Nanobody substitutions against a putative pre-16S rRNA nuclease

The target was a putative pre-16S rRNA nuclease, possibly a single domain of the full protein. The binder, a nanobody, was modelled against a site formed by two helical stretches and the loop following each.

Target sequence: MTSVYLAFDYGSKRIGVAVGDSLTCSARPLPALPGADWTAIGRLVAEWRPAALIVGLPLDEDGSEQAITGPARKFAAELQRQLKLPVHQADERYSSRAADDALREARSSGRMQRRVRKGDRDGQAARVILEQWLQENG

Starting nanobody: QWQLVESGGGLVQAGGSLRLSCTASGFTVSDNFVGWYRQTAGNEREWVAFILVLGSTYYADSVKGRFTISRDNAKNTVYLQMNSLKPEDTAVYYCAAYDASAASFSWGQGTPVTVSS

In silico complex, binder last:
Amino acid sequence: MTSVYLAFDYGSKRIGVAVGDSLTCSARPLPALPGADWTAIGRLVAEWRPAALIVGLPLDEDGSEQAITGPARKFAAELQRQLKLPVHQADERYSSRAADDALREARSSGRMQRRVRKGDRDGQAARVILEQWLQENG
Amino acid sequence: QWQLVESGGGLVQAGGSLRLSCTASGFTVSDNFVGWYRQTAGNEREWVAFILVLGSTYYADSVKGRFTISRDNAKNTVYLQMNSLKPEDTAVYYCAAYDASAASFSWGQGTPVTVSS
């Protein structure tokens, strides 16, 4: 059975969003949301009818919390409380570190493209979060 | 059946204040997030303020610092205190609550607010 999932990359001003499915185990970015736009969040859930929601857990590489970690946990709890859907938090340290290690080794070959942070792509971060979660849980 | 009834709208001079009320029936305002919205003729409804289940509040930039959302659980009512009103605040104001079981919003009928210069 194909299930749809939404993932969120929480930020105080903007929230990155992605949608994906269990059949392809792939995700794509959606337009970012203004930080407190709960109407937009509810409309996304109404449109996509996701089986679960995924929220990134932003930690430093040593596992210590960032300034945004507490707010991100609160956002995940609010999603579950307000929408009454399962919410999972994805610890990005393992997938980011593993991906960075693989990219560093591939980069020594000179073929690996590097993502530039010009304009920051909130939806791309949410997409990465969701694709990682789908590979591990899908 | 979920019902929301807005009241408290009217005509007010710029710089004045109004308090809108949204009384709910069929559900509890403390168990569901509730928002205030507004709409001018020919435009889509826009978000103004939310109060979430545990009481956290959020505001659109255009009203931040001037409007305050609150609720009284004993009266099953959500309020919007609107201060320092501007002609641009003229709209029909609606409250709405998210019904998670239906994955949709329930809307009130609206209360018109006119701010004269």
């Amino acid at each position: 059975m194909t299930s749809v999932y939404l993932a969120f990359d929480y930020g105080s001003k903007r929230i990155g969003v992605a949608v994906g499915d269990s059949l392809t185990c792939s995700a794509r970015p959606l337009p970012a949301l203004p930080g407190a736009d709960w109407t937009a969040i509810g409309r996304l859930v109404a449109e996509w009818r996701p089986a679960a929601l995924i929220v990134g857990l932003p930690l430093d590489e040593d596992g210590s919390e960032q300034a945004i970690t507490g707010p991100a946990r609160k956002f995940a709890a609010e999603l579950q409380r307000q929408l009454k859907l399962p919410v999972h938090q994805a610890d990005e340290r393992y997938s980011s570190r593993a991906a960075d290690d693989a990219l560093r080794e591939a980069r020594s070959s000179g073929r690996m493209q590097r993502r530039v942070r010009k304009g920051d792509r909130d939806g791309q971060a949410a997409r990465v979060i969701l694709e990682q979660w789908l590979q591990e849980n899908g | 059946q979920w019902q929301l009834v807005e009241s408290g709208g009217g005509l007010v001079q710029a710089g004045g204040s109004l308090r809108l009320s949204c009384t709910a029936s069929g559900f509890t305002v403390s168990d569901n997030f509730v928002g205030w919205y507004r709409q001018t003729a020919g435009n889509e409804r826009e978000w103004v303020a939310f109060i979430l289940v545990l009481g956290s509040t959020y505001y659109a930039d255009s009203v931040k610092g001037r409007f305050t959302i609150s609720r009284d659980n004993a009266k099953n009512t959500v309020y919007l205190q609107m201060n320092s009103l501007k002609p641009e605040d003229t709209a029909v104001y609606y409250c709405a609550a998210y019904d998670a079981s239906a994955a949709s919003f329930s809307w009130g009928q609206g209360t018109p607010v006119t701010v004269s210069s």

All structures and binding outcomes here were computed by a structure prediction model, and none was measured experimentally. Residues are numbered sequentially along each chain, without an antibody numbering scheme.

One side of the site ran from around target W38 to R49, and the other from E78 to K84. In the starting model, the nanobody's CDR1 reached target W38 and K84, CDR2 lay against A36, W38, R81 and Q82, and CDR3 touched G42, R49, L83 and K84. Framework residue Y37 hydrogen-bonded to target T39. Each step was made on the working design, meaning the best design up to that point.

1. A103->P changed a CDR3 alanine that rested against target R49. Predicted affinity increased greatly, and the variant became the working design. The proline kept the R49 contact and also reached target V45 and A46. Its ring probably covered this small nonpolar patch better than a methyl group could, and may also have stiffened the loop.

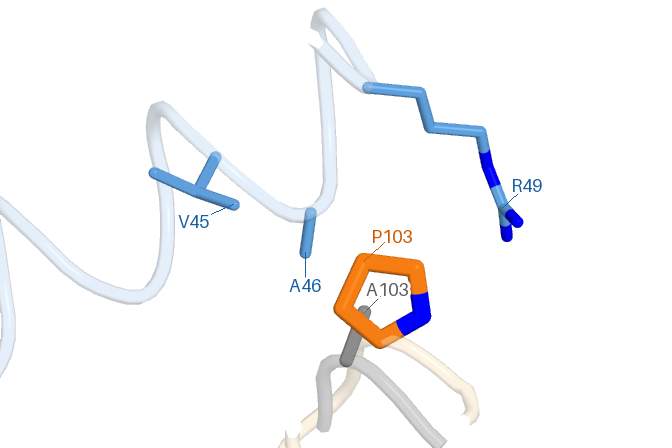
A103->P beside target V45, A46 and R49, with the old side chain in gray, the new one in orange and target residues in blue. Dashes in these pictures mark polar contacts in a single prediction; some don't hold up in repeat predictions, and the text doesn't count them.

2. Y98->F removed the hydroxyl from a CDR3 ring that lay against target G42 and L83. The modelled interaction got stronger, so the substitution was kept. F98 held both contacts and added target V45. None of these residues offers a side-chain hydrogen bond, so a purely nonpolar ring plausibly avoided the cost of burying an unpaired hydroxyl.

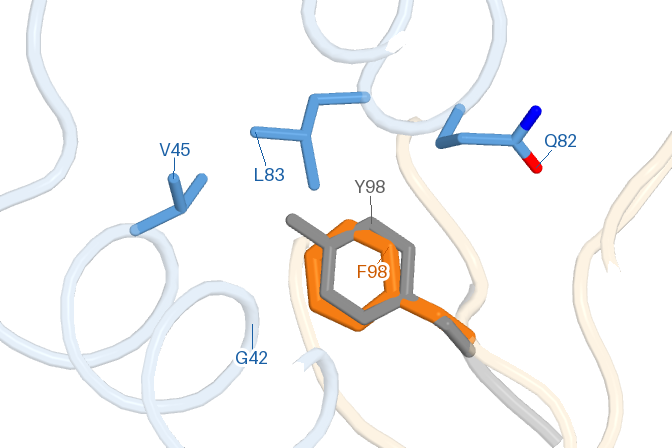
Y98->F with target G42, V45, Q82 and L83.

3. P103->V replaced the proline covering target V45, A46 and R49. Predicted affinity decreased sharply, and proline stayed. Valine touched the same residues, but hydrogen bonds disappeared elsewhere, from binder N32 to target K84 and from the backbone of binder A102 to target R49. This suggested that proline's hold on the loop shape mattered as well as its surface.

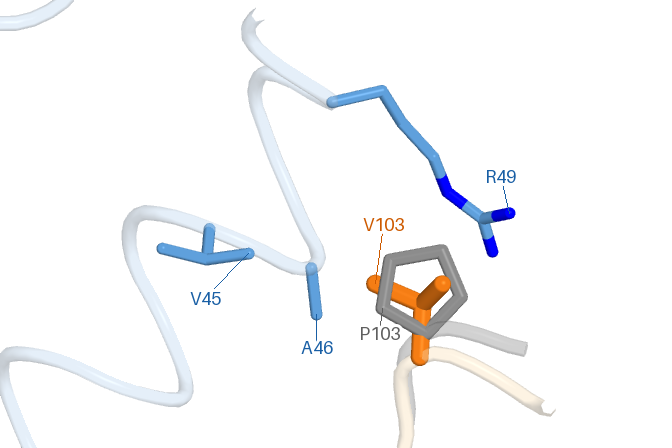
P103->V with target V45, A46 and R49.

4. F105->G deleted a CDR3 ring that lay across target T39, G42 and R43. This was expected to hurt badly and was discarded. The model could no longer place the nanobody reliably. Glycine leaves a shallow spot on a helix, and the ring had probably filled the one at target G42. The new glycine may also have loosened CDR3.

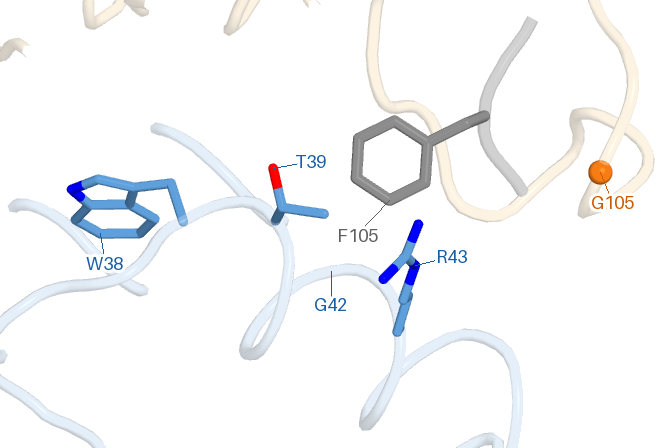
F105->G laid onto the earlier design's pose, with target W38, T39, G42 and R43.

5. A102->R put a long, charged side chain on a CDR3 residue whose backbone hydrogen-bonded to target R49. Predicted affinity was essentially unchanged, and the working design kept alanine. Arginine made the same backbone bond and added nothing, consistent with a position that worked through its main chain.

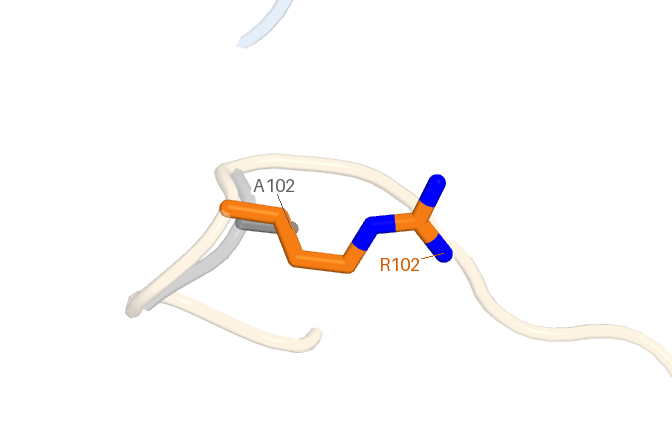
A102->R, with no target residue near enough to be drawn.

6. F50->R replaced a CDR2 phenylalanine in contact with target W38 and T39. The modelled interaction became much weaker, and F50 was retained. There was no dependable binding position from which to read new contacts. Although arginine can stack on tryptophan, a flexible, charged side chain was probably a poor replacement for the nonpolar ring here.

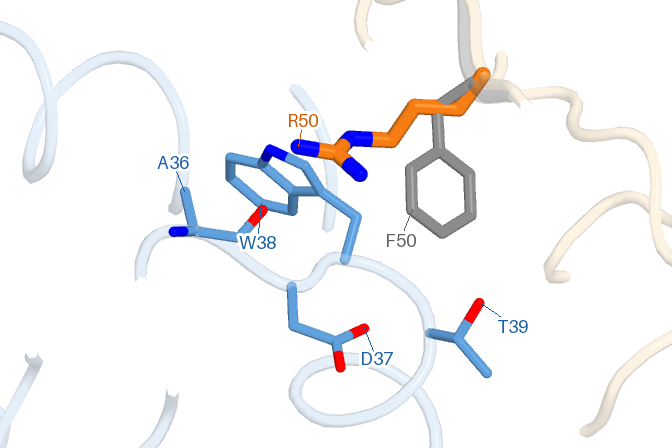
F50->R laid onto the earlier design's pose, with target A36, D37, W38 and T39.

7. F105->T exchanged the ring over target T39, G42 and R43 for a small polar side chain. Predicted affinity decreased, and the substitution was dropped. Threonine touched T39 and hydrogen-bonded to R43, while the nanobody shifted on the site. Binder F33 gained contact with target L83, and binder Y37 touched and hydrogen-bonded to target D37. However, binder D31 and N32 lost their bonds to target K84, and binder V53 left target R81. The new contacts apparently did not make up for the ring and the original seating.

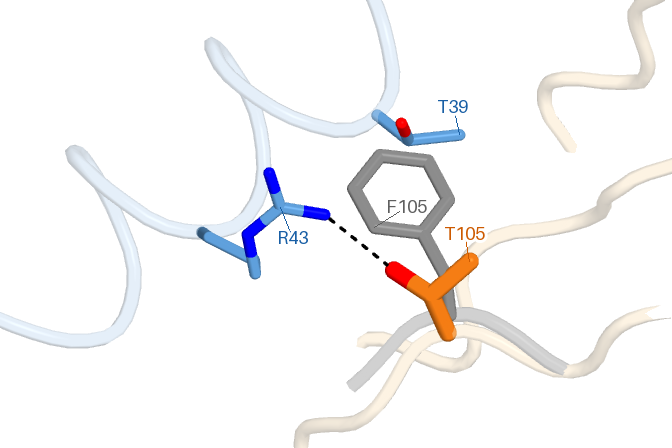
F105->T with target T39 and R43, the old binder laid onto the new pose.

8. F33->Y and V53->I were made together. In CDR1, F33 had touched target W38 and Q82. In CDR2, V53 had touched target R81 and Q82, with a backbone hydrogen bond to Q82. The pair was expected to help, and both entered the working design. Y33 kept the ring contacts and added a hydrogen bond to the backbone of W38, while I53 made the same contacts as valine. The added bond was a plausible cause, but the larger isoleucine could also have contributed, and neither was tested alone.

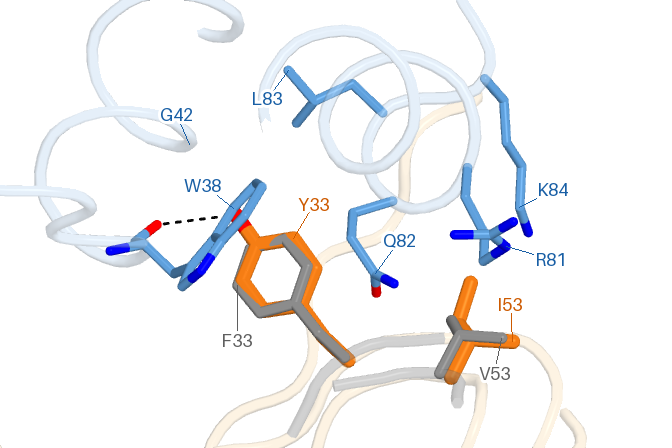
F33->Y and V53->I with target W38, G42, R81, Q82, L83 and K84.

9. Y33->F and S104->L altered the tyrosine lying against target W38 and Q82, and a CDR3 serine that only grazed target A46. The modelled interaction got weaker, and neither was kept. F33 retained the ring contacts but lost the bond to the W38 backbone, and leucine still hardly reached A46. That fitted a useful role for the hydroxyl, though a cost from leucine could not be excluded.

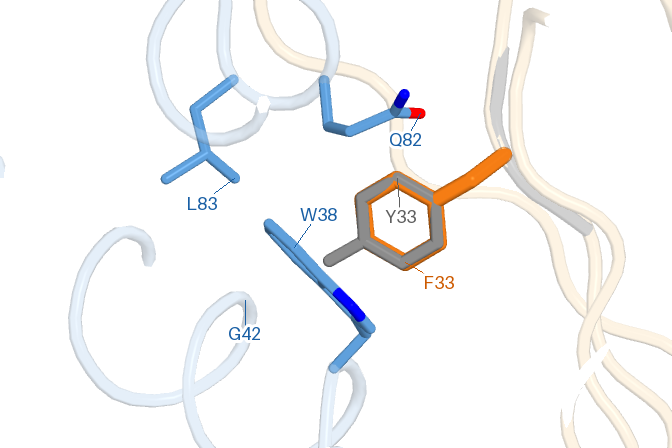
Y33->F with target W38, G42, Q82 and L83.

10. Y33->G removed the whole side chain that touched target W38 and Q82 and bonded to the W38 backbone. A large decrease in predicted affinity followed, so tyrosine remained. Glycine made only a backbone hydrogen bond to Q82. The backbone bond of binder I53 moved from target Q82 to E78, binder L54 gained a backbone bond to E78 and a contact with target A77, and binder D31 and N32 let go of target K84. The ring had probably held the neighbouring loops in register by bridging the helices.

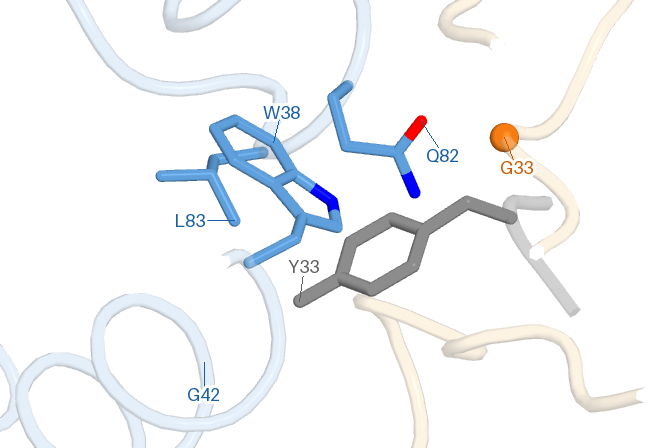
Y33->G with target W38, G42, Q82 and L83.

11. L54->S and F98->Y added polarity at a CDR2 leucine touching target R81 and at the ring on target G42, V45 and L83. Together they were expected to hurt severely, and both were set aside. No trustworthy arrangement of the complex emerged. Lost packing along R81, a hydroxyl on the nonpolar patch, or both could have been responsible.

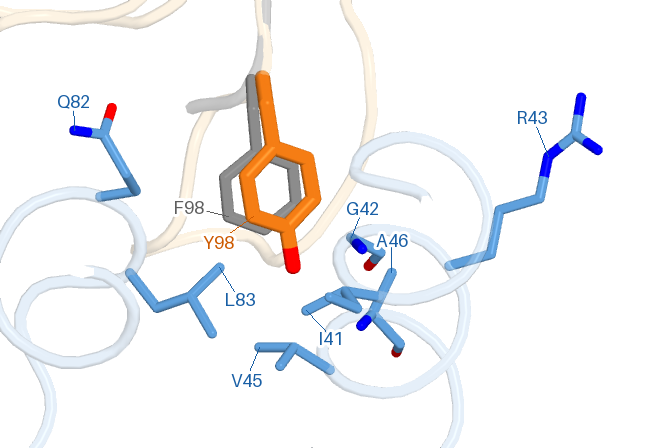
F98->Y laid onto the earlier design's pose, with target I41, G42, R43, V45, A46, Q82 and L83.

12. Y33->L put a branched aliphatic side chain in place of the ring spanning target W38 and Q82. The modelled interaction weakened greatly, leaving the working design as it was. Leucine still touched W38 but lost both the hydrogen bond and the Q82 contact. Hydrophobicity alone seemed insufficient without the reach and flat shape of the ring.

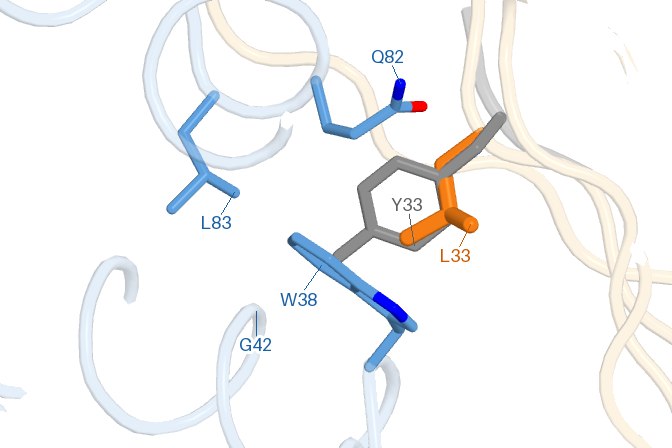
Y33->L with target W38, G42, Q82 and L83.

13. F98->Y, this time alone, returned the hydroxyl to the ring on target G42, V45 and L83. Predicted affinity decreased steeply, and F98 stayed. The nanobody's placement became uncertain, so this substitution could have sufficed for the loss in step 11, leaving the effect of L54->S unknown. The direction agreed with step 2, but the effect was larger. Perhaps the interface with binder Y33 and I53 had less room for the hydroxyl, though the contacts did not establish this.

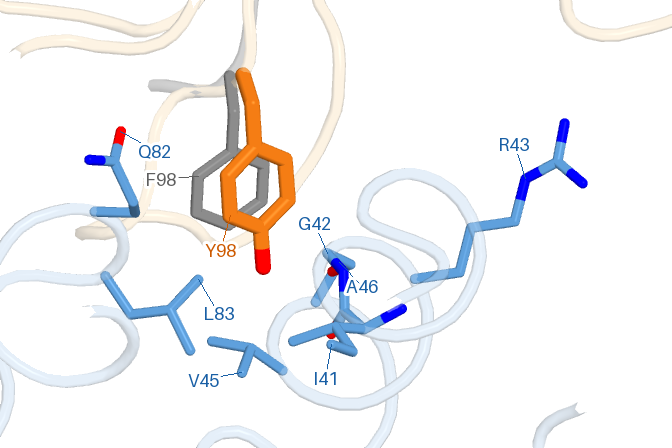
F98->Y alone, laid onto the earlier design's pose, with target I41, G42, R43, V45, A46, Q82 and L83.

14. D31->Y replaced a CDR1 aspartate whose backbone hydrogen-bonded to target K84. The modelled interaction was far weaker, and the variant was not carried forward. It had no reliable docked position. A backbone bond did not by itself explain such dependence on the side chain. The negative charge may have complemented K84, or the bulky ring may have disturbed CDR1.

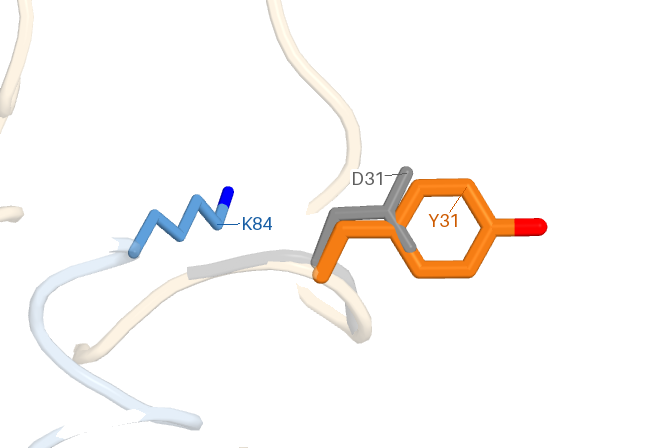
D31->Y laid onto the earlier design's pose, with target K84.

15. L52->Q introduced an amide where a CDR2 leucine sat against target W38 and Q82. This was expected to hurt a great deal, and leucine was kept. The model gave no convincing placement for the variant. Glutamine is similar in size but polar, so it probably made a poorer cover for the tryptophan and was more costly to bury.

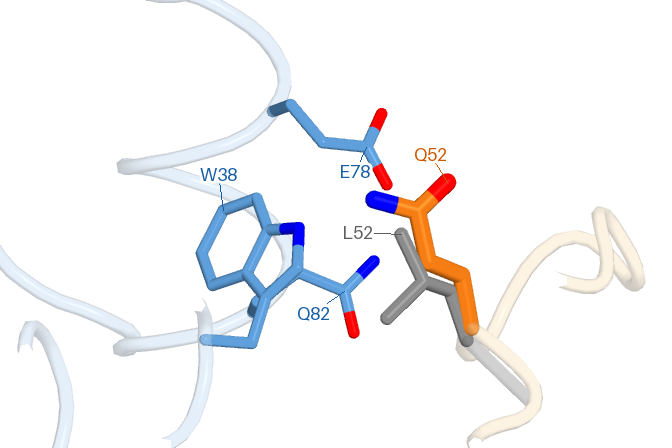
L52->Q laid onto the earlier design's pose, with target W38, E78 and Q82.

16. N32->Q and P103->L lengthened the CDR1 amide bonded to target K84 and replaced the proline on target V45, A46 and R49. Predicted affinity decreased by a wide margin, and neither was adopted. The complex was too uncertain to assign contacts. Losing proline had already been costly in step 3, but the longer amide might also have misplaced the K84 bond, and the effects could not be separated.

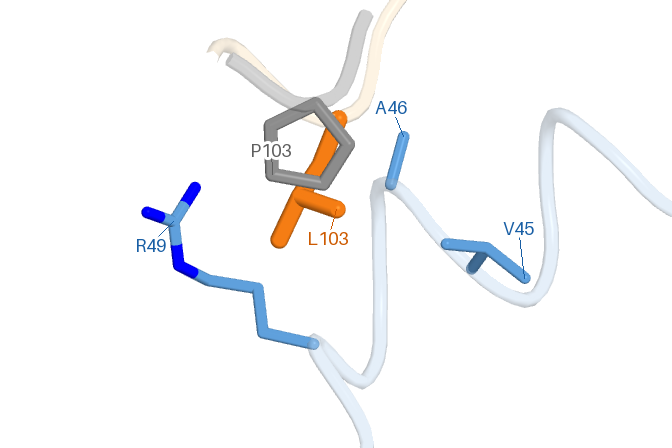
P103->L laid onto the earlier design's pose, with target V45, A46 and R49.

The best design overall came from step 8 and carried F33->Y, V53->I, Y98->F and A103->P. Its predicted affinity was far higher than that of the starting nanobody, and its interface was modelled with confidence.

Final nanobody: QWQLVESGGGLVQAGGSLRLSCTASGFTVSDNYVGWYRQTAGNEREWVAFILILGSTYYADSVKGRFTISRDNAKNTVYLQMNSLKPEDTAVYYCAAFDASAPSFSWGQGTPVTVSS

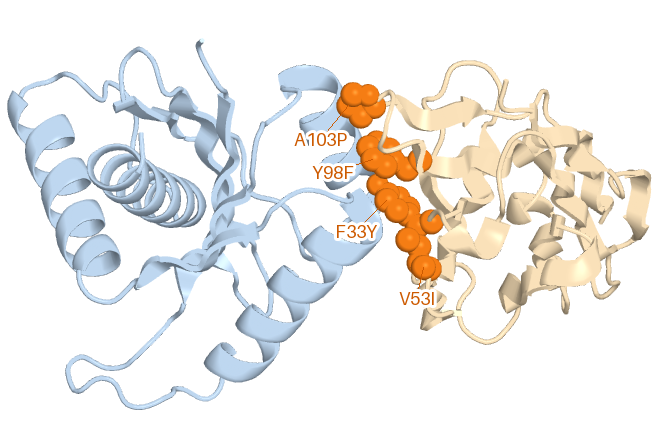
The whole final complex, with the target in pale blue, the binder in pale orange and the side chains that differ from the start as orange spheres.

Against this target, the predictions favored a binder that covered both helices with closely fitting, mostly nonpolar side chains. Around target W38, they favored an aromatic ring at binder position 33, with tyrosine able to bond to the target backbone, along with phenylalanine at 50 and leucine at 52. In CDR3, they favored phenylalanine at 98 against target G42, V45 and L83, proline at 103 against V45, A46 and R49, and phenylalanine at 105 over T39, G42 and R43.

Hydrogen bonds surrounded this core in the best model, from binder D31 and N32 to target K84, binder Y37 to target T39, and the backbones of binder I53 and A102 to target Q82 and R49, respectively. Position 102 tolerated arginine without benefit. The predictions disfavored shrinking the rings at 33 or 105, adding polarity or charge at 50, 52 or 98, replacing the proline at 103, and exchanging the aspartate at 31 for a bulky ring.